A helix-borne phenylalanine is the landmark of this site on holo-[acyl-carrier-protein] synthase from a Marinimicrobia bacterium. The surrounding surface combines hydrophobic and charged side chains from helices with a stretch of strand, and a 78-residue minibinder meets it through its first and third helices.

Target sequence: MLAIGIDIVKISRIESIIKDRGEKFLDKIFTQKEIDYCNSNKKPFQHFSGKFSAKESVKKALLSKKITDFISLKDIEIINNQDKSPYVSIHKDFVGDLNCHISISHDGDYAVAFAVIEK

Starting binder sequence: SDNLSPAEVRSILIQNEKDYYKNIMREYRQLLKDNGIDEDKVDDAALAKVSDDVDDTYFVHVFLIANTAETIKVLEAQ

The predicted pose of the binder on its target:
């Protein structure tokens, strides 16, 4: 089984909605661990956008193969290793033996992520 | 799994985006319906009557709809 997902987001759109909605918007999408990580970096909106696009990519991959019918973006946690490479922690029982890999990139006003899920 | 050409990967991604868009739109319309809001007449007055949680959920869906539509446009432009 192989599932794939991609997402592209404008960093300026993420910045705009965070500035307009504040903590309530962040809490709908991100865990406190993710928020703390993004805010600890020099370019927080770039990092928020990267994690957002990664969460979306994983969610699309999961839904495309009907691994689940529903998952919130907050249940898909994007965590950074000490070398800052990202990995995915999915807080749902269906995860089992799924292998989920993500790649996050950014250039100019865009963040992009790609997810591959295999069993 | 099968070997996928770049064109086949692009086609899968476009279809996944369109399916996701339909899912988000369904959730969005259901949110409006559950709160007595006509989707053709969404305005500040209608949103002022809902809870903060519903209002925040509304804006998340608006953002997701716009972002997914943009992603479809980008993928189809290739």
């Amino acid at each position: 089984m192989l599932a794939i997902g991609i997402d592209i987001v404008k960093i300026s759109r993420i910045e705009s909605i965070i500035k307009d909605r504040g903590e309530k918007f962040l809490d709908k999408i991100f865990t406190q661990k993710e928020i703390d990580y993004c805010n600890s970096n020099k370019k927080p909106f770039q990092h928020f956008s990267g994690k957002f696009s990664a969460k979306e990519s994983v969610k699309k991959a999961l839904l495309s193969k009907k691994i689940t019918d529903f998952i919130s973006l907050k249940d898909i946690e994007i965590i950074n290793n000490q070398d800052k490479s990202p990995y995915v922690s999915i807080h749902k029982d269906f995860v089992g033996d799924l292998n989920c890999h993500i790649s996050i990139s950014h250039d100019g006003d865009y963040a992009v992520a790609f997810a591959v899920i295999e069993k | 799994s099968d070997n996928l050409s770049p064109a086949e990967v692009r086609s899968i991604l476009i279809q996944n985006e369109k399916d996701y868009y339909k899912n988000i739109m369904r959730e969005y319309r259901q949110l409006l319906k559950d709160n007595g809001i006509d989707e053709d007449k969404v305005d500040d007055a209608a949103l002022a009557k809902v809870s903060d949680d519903v209002d925040d959920t509304y804006f998340v869906h608006v953002f997701l709809i716009a972002n997914t539509a943009e992603t479809i446009k980008v993928l189809e432009a290739q």

All structures and outcomes here are computed, so each verdict reflects a predicted interface and no measured affinity. Every mutant is made from, and compared with, the working design, meaning the best binder up to that point. Substitutions always refer to the binder.

The first mutant, p.Leu64Gln, is predicted to improve binding greatly. Leu64, on binder helix 3, rests against the target's landmark Phe52, whereas glutamine hydrogen-bonds to target Glu56. Binder Asn23 also comes into contact with target Leu63. An amide probably suits this spot because it offers the nearby carboxylate a partner, which leucine cannot do. Gln64 enters the working design.

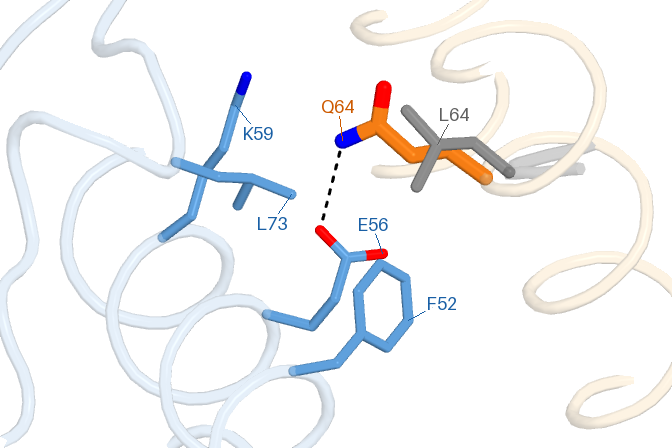
The p.Leu64Gln site, with the old side chain in gray, the new one in orange, and target Phe52, Glu56, Lys59 and Leu73 in blue. The close-ups each come from a single predicted structure, whose polar contacts are dashed; the discussion ignores those that don't recur across predictions.

Combining p.Ile24Gln, p.Asp52Glu and p.Asn67Trp gives a mutant that is far inferior by the score. No reliable complex emerges, so only the old contacts can be read. Binder Ile24 grazes target Lys59, Asp52 pairs with target Lys24, and Asn67 hydrogen-bonds to target Asp7 and the Ile8 backbone. A bulky indole may fit poorly against that strand, but its effect cannot be separated from the others.

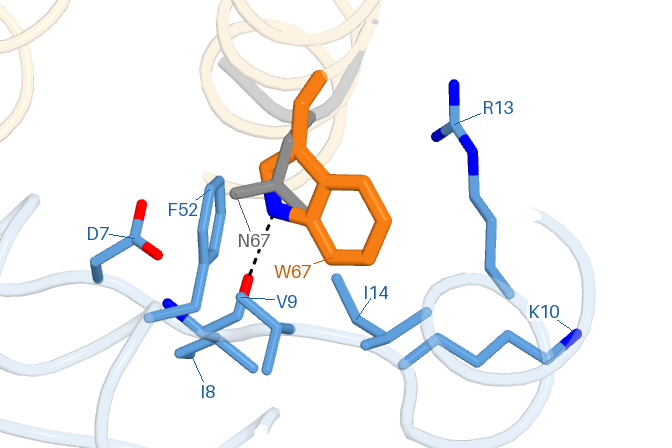
The p.Asn67Trp site beside target Asp7, Ile8, Val9, Arg13 and Phe52.

With p.Glu17Asn and p.Phe63Leu, the binder outperforms the working design in silico by a wide margin. On helix 1, Asn17 replaces a salt bridge to target Lys60 with a hydrogen bond and still lies against that lysine. On helix 3, Leu63 keeps the old ring's contacts with target Arg13, Ile14, Ile17 and Phe52, trading Val9 for Phe25. Elsewhere, binder Leu13 reaches target Phe114 and binder Asp56 gains a salt bridge to target Lys24, while binder Glu27 loses one to target Lys59. The smaller leucine may let the helix settle more closely, though either substitution could be responsible. Both are carried forward.

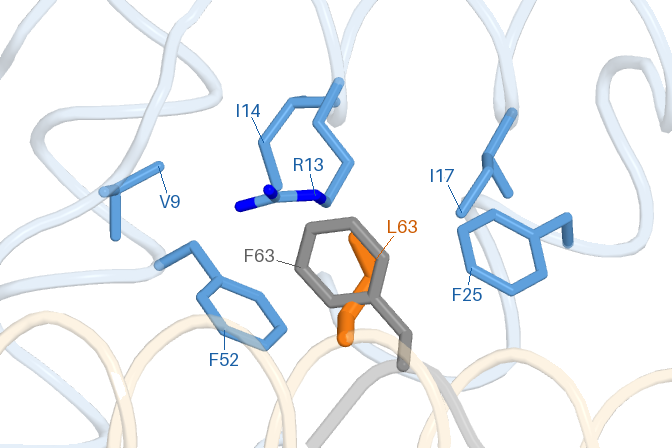
The p.Phe63Leu substitution among target Val9, Arg13, Ile14, Ile17, Phe25 and Phe52.

The mutant carrying p.Asn17Val, p.Leu63Gln and p.Thr71Ile is predicted to impair binding severely, and its placement on the target is uncertain. Valine cannot reproduce the side-chain hydrogen bond to target Lys60, and glutamine brings a polar group to the hydrophobic patch. Isoleucine lacks the hydroxyl of binder Thr71, a residue that bonds to the backbone of target Ile8. Any of these could contribute.

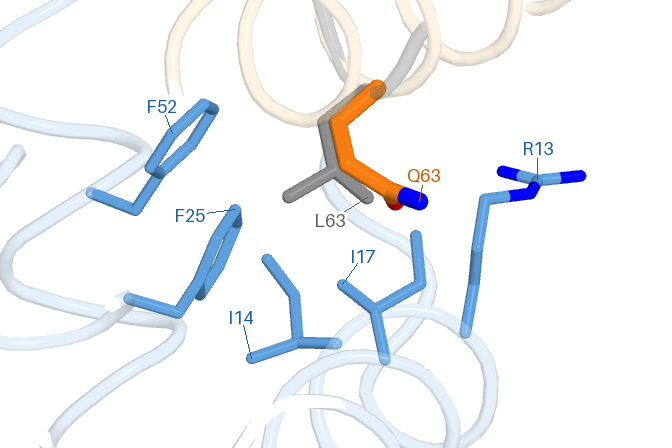
The p.Leu63Gln substitution overlaid on the earlier pose, with target Ile14, Ile17, Phe25 and Phe52.

Together, p.Asp55Val, p.Phe59Tyr and p.Ala66Glu are superior by the score. Binder Val55 gives up a salt bridge to target Arg21 and leans on it instead, while binder Asp52 picks up a bridge to that arginine. Tyr59 keeps the phenylalanine's contacts with target Ile17, Arg21 and Phe25. Glu66 turns simple contact with target Arg13 into a salt bridge, although binder Asp56 loses its bridge to target Lys24. Pairing both arginines with acids is a plausible benefit, but no substitution is tested alone. All three join the working design.

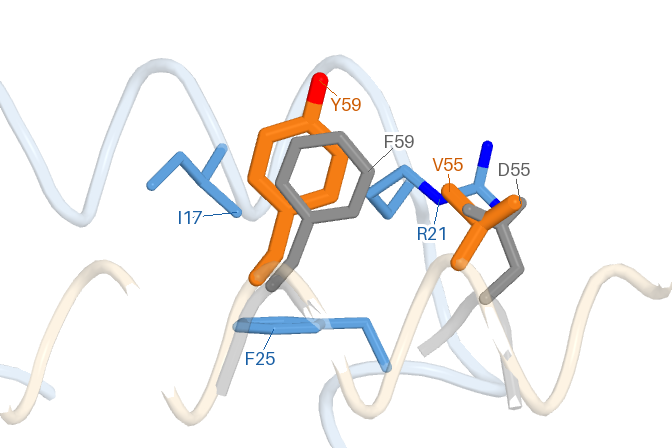
The p.Phe59Tyr and p.Asp55Val substitutions with target Ile17, Arg21 and Phe25.

On its own, p.Asn67Tyr leaves predicted binding about the same. Binder Asn67 now lies against target Ile8 and Val9. Tyrosine spreads over target Val9, Lys10, Arg13 and Phe52 and hydrogen-bonds to the backbone of Lys10 and Ile14. There is evidently room for a ring, but the wider contact brings no clear advantage, and Asn67 stays.

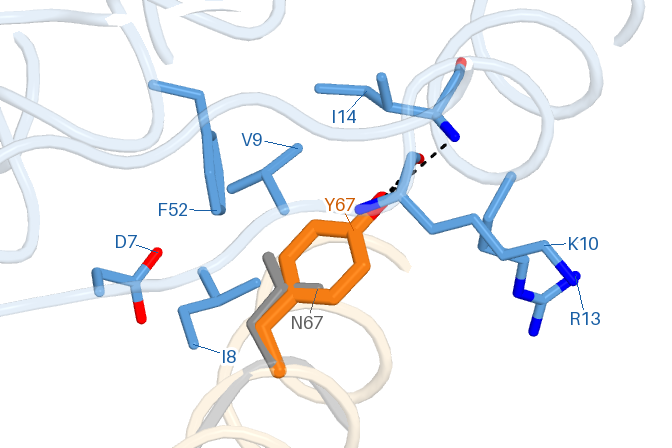
The p.Asn67Tyr site with target Val9, Lys10, Arg13, Ile14 and Phe52.

The pair p.Val9Leu and p.Asp53Gln is roughly level with the working design in silico. Either side chain at binder position 9 only brushes target Ile4. Gln53 loses the aspartate's salt bridge to target Lys28, which suggests that this bridge is dispensable, as charge pairs exposed to water often are. Neither substitution is kept.

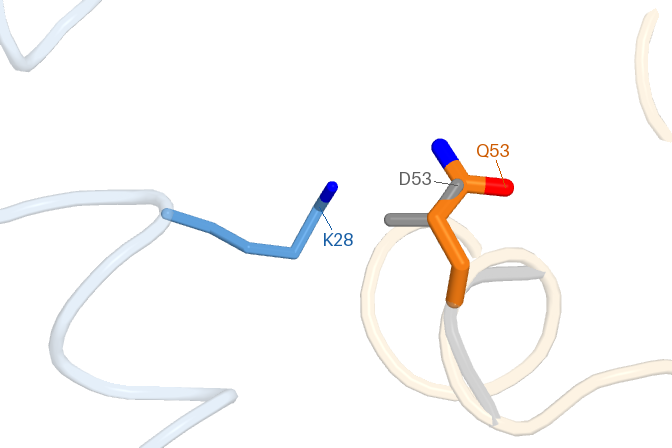
The p.Asp53Gln substitution next to target Lys28.

When p.Asp53Gln comes with p.Tyr59Phe and p.Leu75Met, the mutant underperforms badly in silico and has no dependable docked structure. The old contacts do not explain this. Gln53 is tolerated in the preceding mutant, Phe59 is present in earlier working designs, and binder Leu75 hardly reaches target Ile6. The methionine or the combination may be at fault.

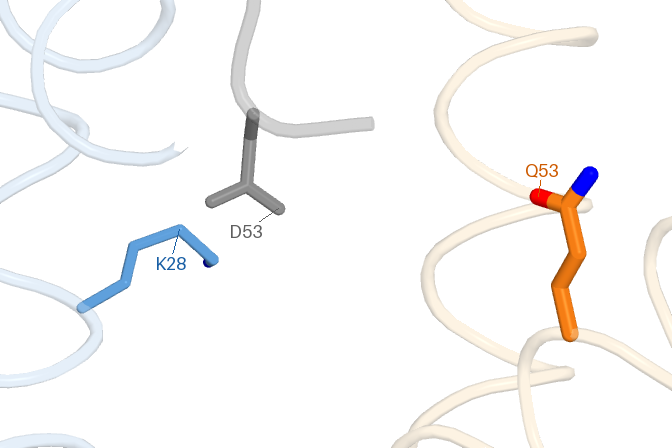
The p.Asp53Gln substitution superimposed on the earlier pose, near target Lys28.

A mutant with p.Leu4His, p.Glu66Lys and p.Thr71Tyr is much inferior by the score. Binder position 4, in a loop, has little contact either way. Lys66 puts a positive charge where glutamate pairs with target Arg13, and the salt bridge disappears. Tyr71 touches target Ile6 and Ile8 but loses the threonine's backbone hydrogen bond, while binder Ile12 and Leu13 come away from target Ile4. Both the charge reversal and a ring wedged against the strand are plausible costs.

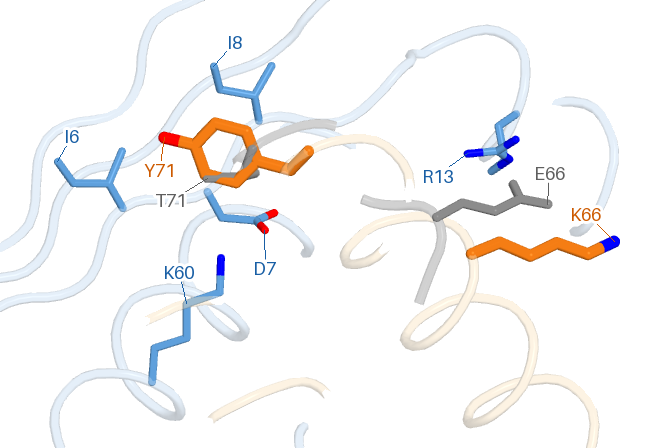
The p.Thr71Tyr and p.Glu66Lys substitutions with target Ile6, Asp7, Ile8, Arg13 and Lys60.

Introducing p.Ile24Lys, p.Asn67Ala and p.Val74Ile makes little difference to predicted binding. Binder Lys24 approaches the like charge of target Lys59, Ala67 retains contact with target Val9, and Ile74 sits on target Ile8 as valine does. Binder Glu70 gains a hydrogen bond to target Tyr110. These positions seem permissive, unless small gains and losses cancel, and the working design is unchanged.

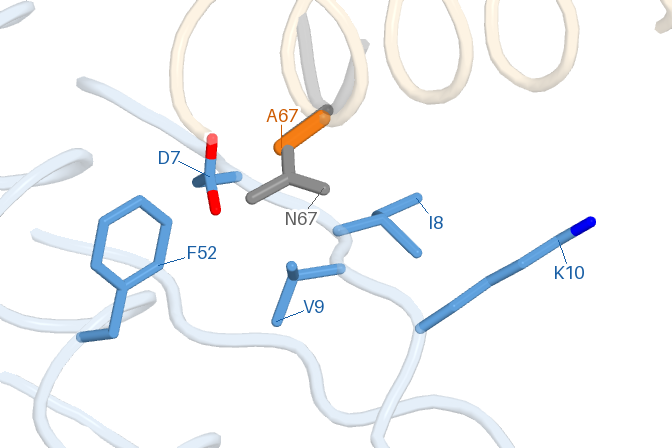
The p.Asn67Ala site with target Asp7, Ile8, Val9, Lys10 and Phe52.

The substitutions p.Ser1Gln, p.Tyr20Trp and p.Asp53Thr are together predicted to impair binding heavily. The mutant cannot be placed with confidence. In the working design, Ser1 has no lasting contact and Asp53 pairs with target Lys28, while Tyr20 hydrogen-bonds to target Glu56 and nestles against target Lys59, Lys60 and Leu63. Tryptophan is larger and lacks the hydroxyl, making it the likeliest cause, though an unproven one.

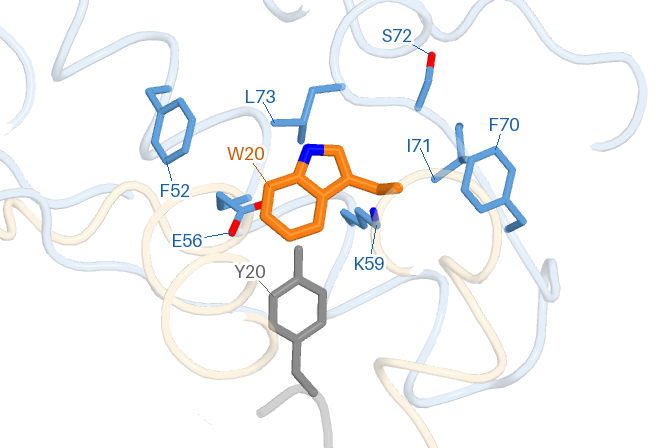
The p.Tyr20Trp substitution overlaid on the earlier pose, with target Phe52, Glu56, Lys59, Phe70 and Leu73.

With p.Tyr20Asp, p.Val60His and p.Leu75Trp, the binder greatly underperforms in silico. It shifts on the target, leaving Asp20 near the like charge of target Asp107 and Trp75 against target Phe25. His60 does not maintain the valine's contacts with target Phe25 and Ile29. Binder Gln64 and Thr68 also lose their packing against target Glu56 and Lys60, respectively. Removing nonpolar contacts from both helices at once probably unseats the binder.

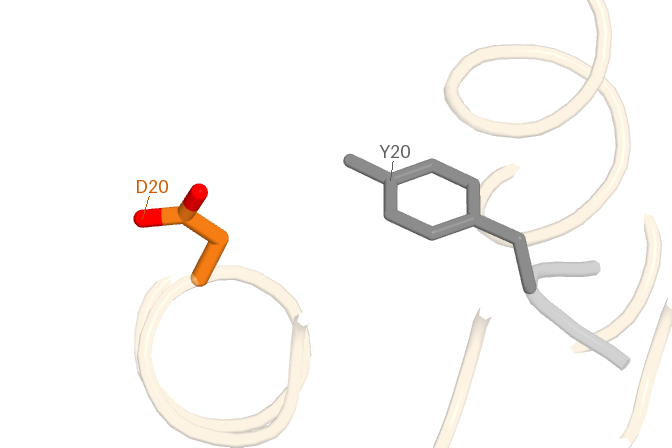
The p.Tyr20Asp site, with the old binder laid onto the new pose and no target residue near enough to draw.

The set p.Asn23Leu, p.Lys41Ala and p.Thr68Val is far inferior by the score and yields no trustworthy complex. Binder Asn23 and Lys41 have no stable target contact in the working design, whereas Thr68 hydrogen-bonds to target Lys60. Valine has nearly the shape of threonine without its hydroxyl, so the missing bond is a reasonable suspect. Effects from the other two substitutions remain possible.

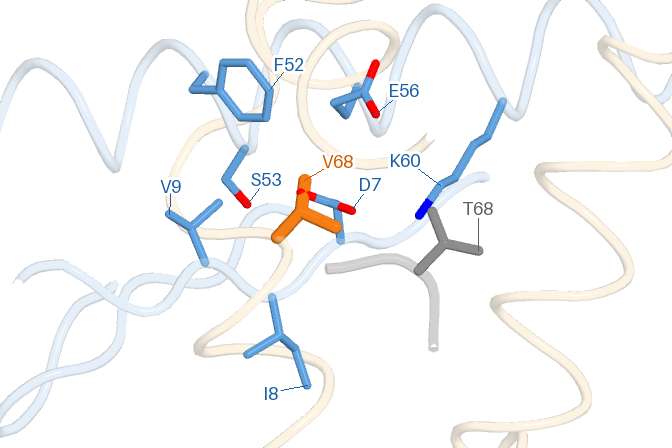
The p.Thr68Val substitution placed on the earlier pose, with target Asp7, Phe52, Glu56 and Lys60.

Making p.Tyr20Asp, p.Leu63Ser and p.Thr71Leu together is predicted to impair binding sharply. Binder Asp20 sets a negative charge beside target Glu56, where tyrosine supplies a hydrogen bond. Ser63 retains only target Phe52 from the leucine's hydrophobic patch. Leu71 lies along target Ile6, Asp7 and Ile8 without bonding to the backbone, and binder Thr68 loses its hold on target Lys60. Each change looks unfavorable, but their shares are unknown.

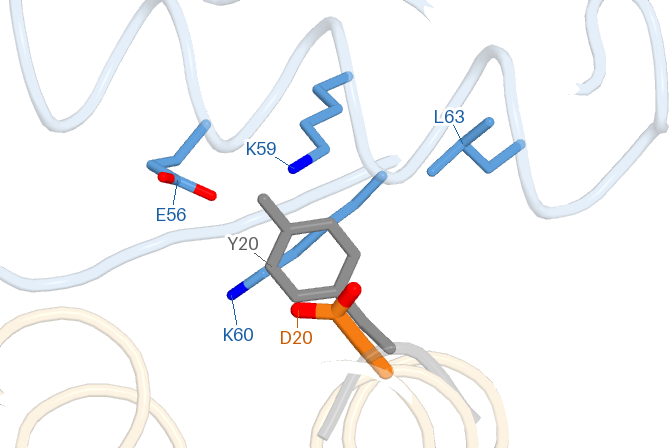
The p.Tyr20Asp substitution with target Glu56, Lys59, Lys60 and Leu63.

The mutant bearing p.Gln64Asn, p.Glu66Asp and p.Thr68Gln underperforms by a large margin in silico. The contacts offer little explanation. Asn64 still hydrogen-bonds to target Glu56, Asp66 still pairs with target Arg13, and Gln68 bonds to target Asp7 as well as Lys60. However, position 64 no longer packs against Glu56, and binder Leu63 loses target Phe25. Altered side-chain lengths may preserve the polar links at the expense of how helix 3 sits.

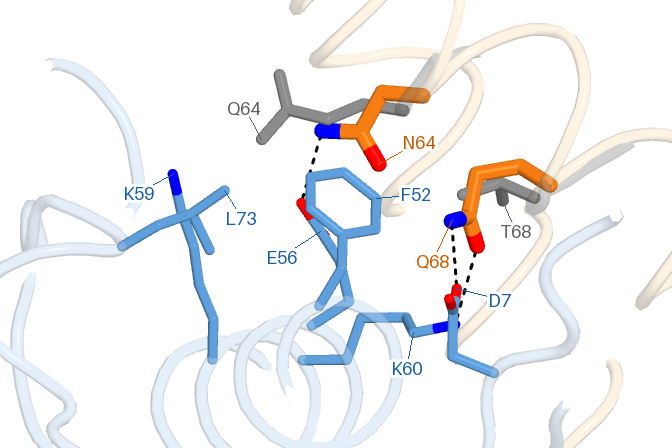
The p.Thr68Gln and p.Gln64Asn substitutions with target Asp7, Phe52, Glu56 and Lys60.

Pairing p.Leu13Ala with p.Thr71Glu gives a binder that is inferior by the score. Alanine is too short to cover target Ile4, Gly5, Ile6 and Phe114 as leucine does. Glu71 keeps a hydrogen bond to the target Ile8 backbone and forms a salt bridge with target Lys60. It also lies near the negative target Asp7, and binder Thr68 loses its own link to Lys60. Lost packing and charge repulsion may outweigh the new bridge.

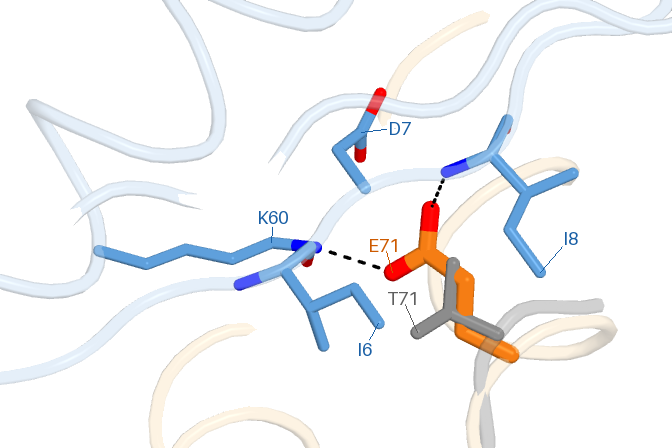
The p.Thr71Glu site with target Ile6, Asp7, Ile8 and Lys60.

The double mutant p.Asp56Phe and p.Thr71Tyr is predicted to impair binding greatly. Binder Phe56 lies against target Lys24, Phe25 and Lys28 but forfeits the salt bridge to target Arg21. Tyr71 again lacks the bond to the target Ile8 backbone, and binder Ile12 and Leu13 again part from target Ile4. That recurrence suggests that a ring at position 71 pushes helix 1 off the strand, though neither mutant isolates it.

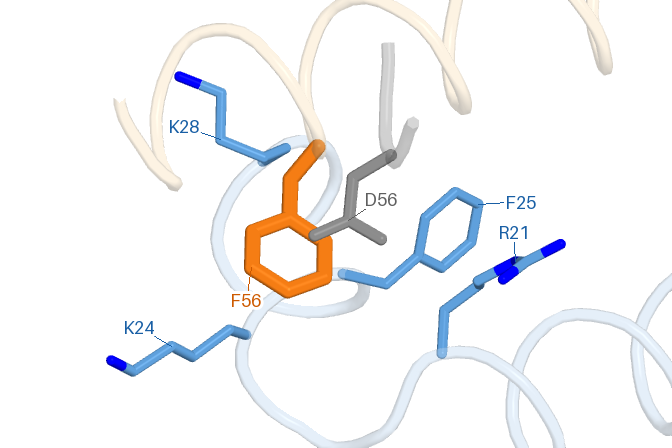
The p.Asp56Phe substitution with target Arg21, Lys24, Phe25 and Lys28.

With p.Asn16Gln and p.Asn67Ser, the score is essentially unchanged. Binder Gln16 exchanges a hydrogen bond to the target Ile4 backbone for one to target Ser64. Ser67 bonds to target Asp7 and stays against target Val9. The new polar contacts appear to compensate for what is lost, and neither substitution is adopted.

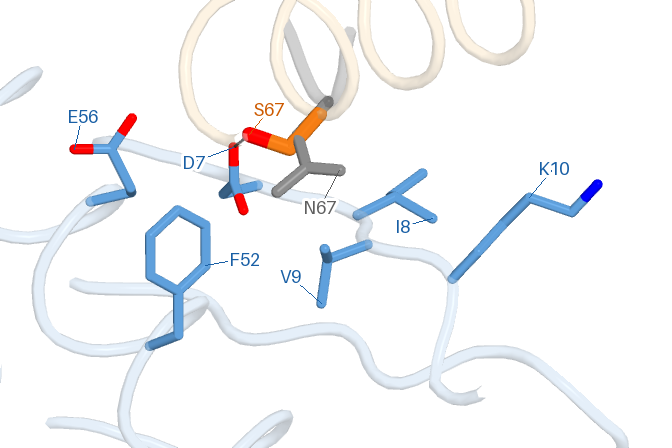
The p.Asn67Ser site with target Asp7, Ile8, Val9 and Phe52.

The combination of p.Asn16Gln, p.Lys41Ala and p.Glu70Lys performs on a par with the working design in silico. Here binder Gln16 keeps the bond to the target Ile4 backbone and touches target Lys60 and Ser64. Ala41 stays out of the interface, while Lys70 settles against target Ile8 and Tyr110. Any gain may be offset as binder Leu13 loses contact with target Phe114 and Thr68 loses packing on target Lys60. These substitutions are not retained.

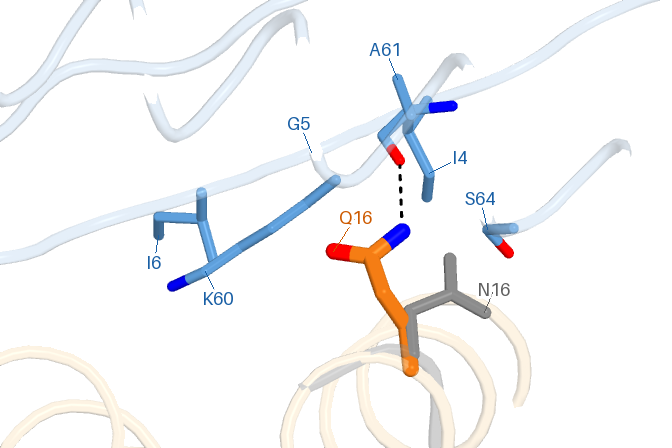
The p.Asn16Gln substitution with target Ile4, Gly5, Ile6, Lys60 and Ser64.

The best design overall carries p.Glu17Asn, p.Asp55Val, p.Phe59Tyr, p.Phe63Leu, p.Leu64Gln and p.Ala66Glu. It is far superior to the starting binder by the score, and its interface is predicted with confidence.

Final binder sequence: SDNLSPAEVRSILIQNNKDYYKNIMREYRQLLKDNGIDEDKVDDAALAKVSDDVVDTYYVHVLQIENTAETIKVLEAQ

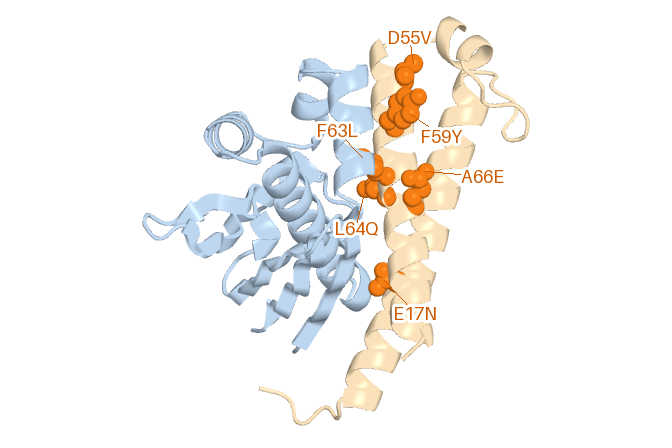
The whole final complex, with the target in pale blue, the binder in pale orange and side chains that differ from the start as orange spheres.

On binder helix 3, the predictions favor nonpolar packing bordered by well-matched polar groups. Tyr59, Val60 and Leu63 cover the target patch of Ile14, Ile17, Phe25, Ile29 and Phe52. Glutamine at 64, facing target Glu56, is the only gain traced to a single substitution. Acids at 52, 56 and 66 meet target Arg21 and Arg13, and threonines at 68 and 71 provide compact hydrogen-bonding partners for target Lys60 and the Ile8 backbone. On helix 1, the favored arrangement has leucine at 13 against the target strand, asparagine at 17 by target Lys60, and tyrosine at 20 reaching target Glu56.

Binder position 67 accepts alanine, serine or tyrosine without predicted gain, and positions 16, 70 and 74 also show some latitude. The predictions argue against polar residues at 60 or 63, replacing Tyr20, shrinking Leu13, a positive charge at 66, and larger or purely nonpolar side chains at 68 and 71. Those cautions all rest on mutants with several substitutions, so each remains an inference.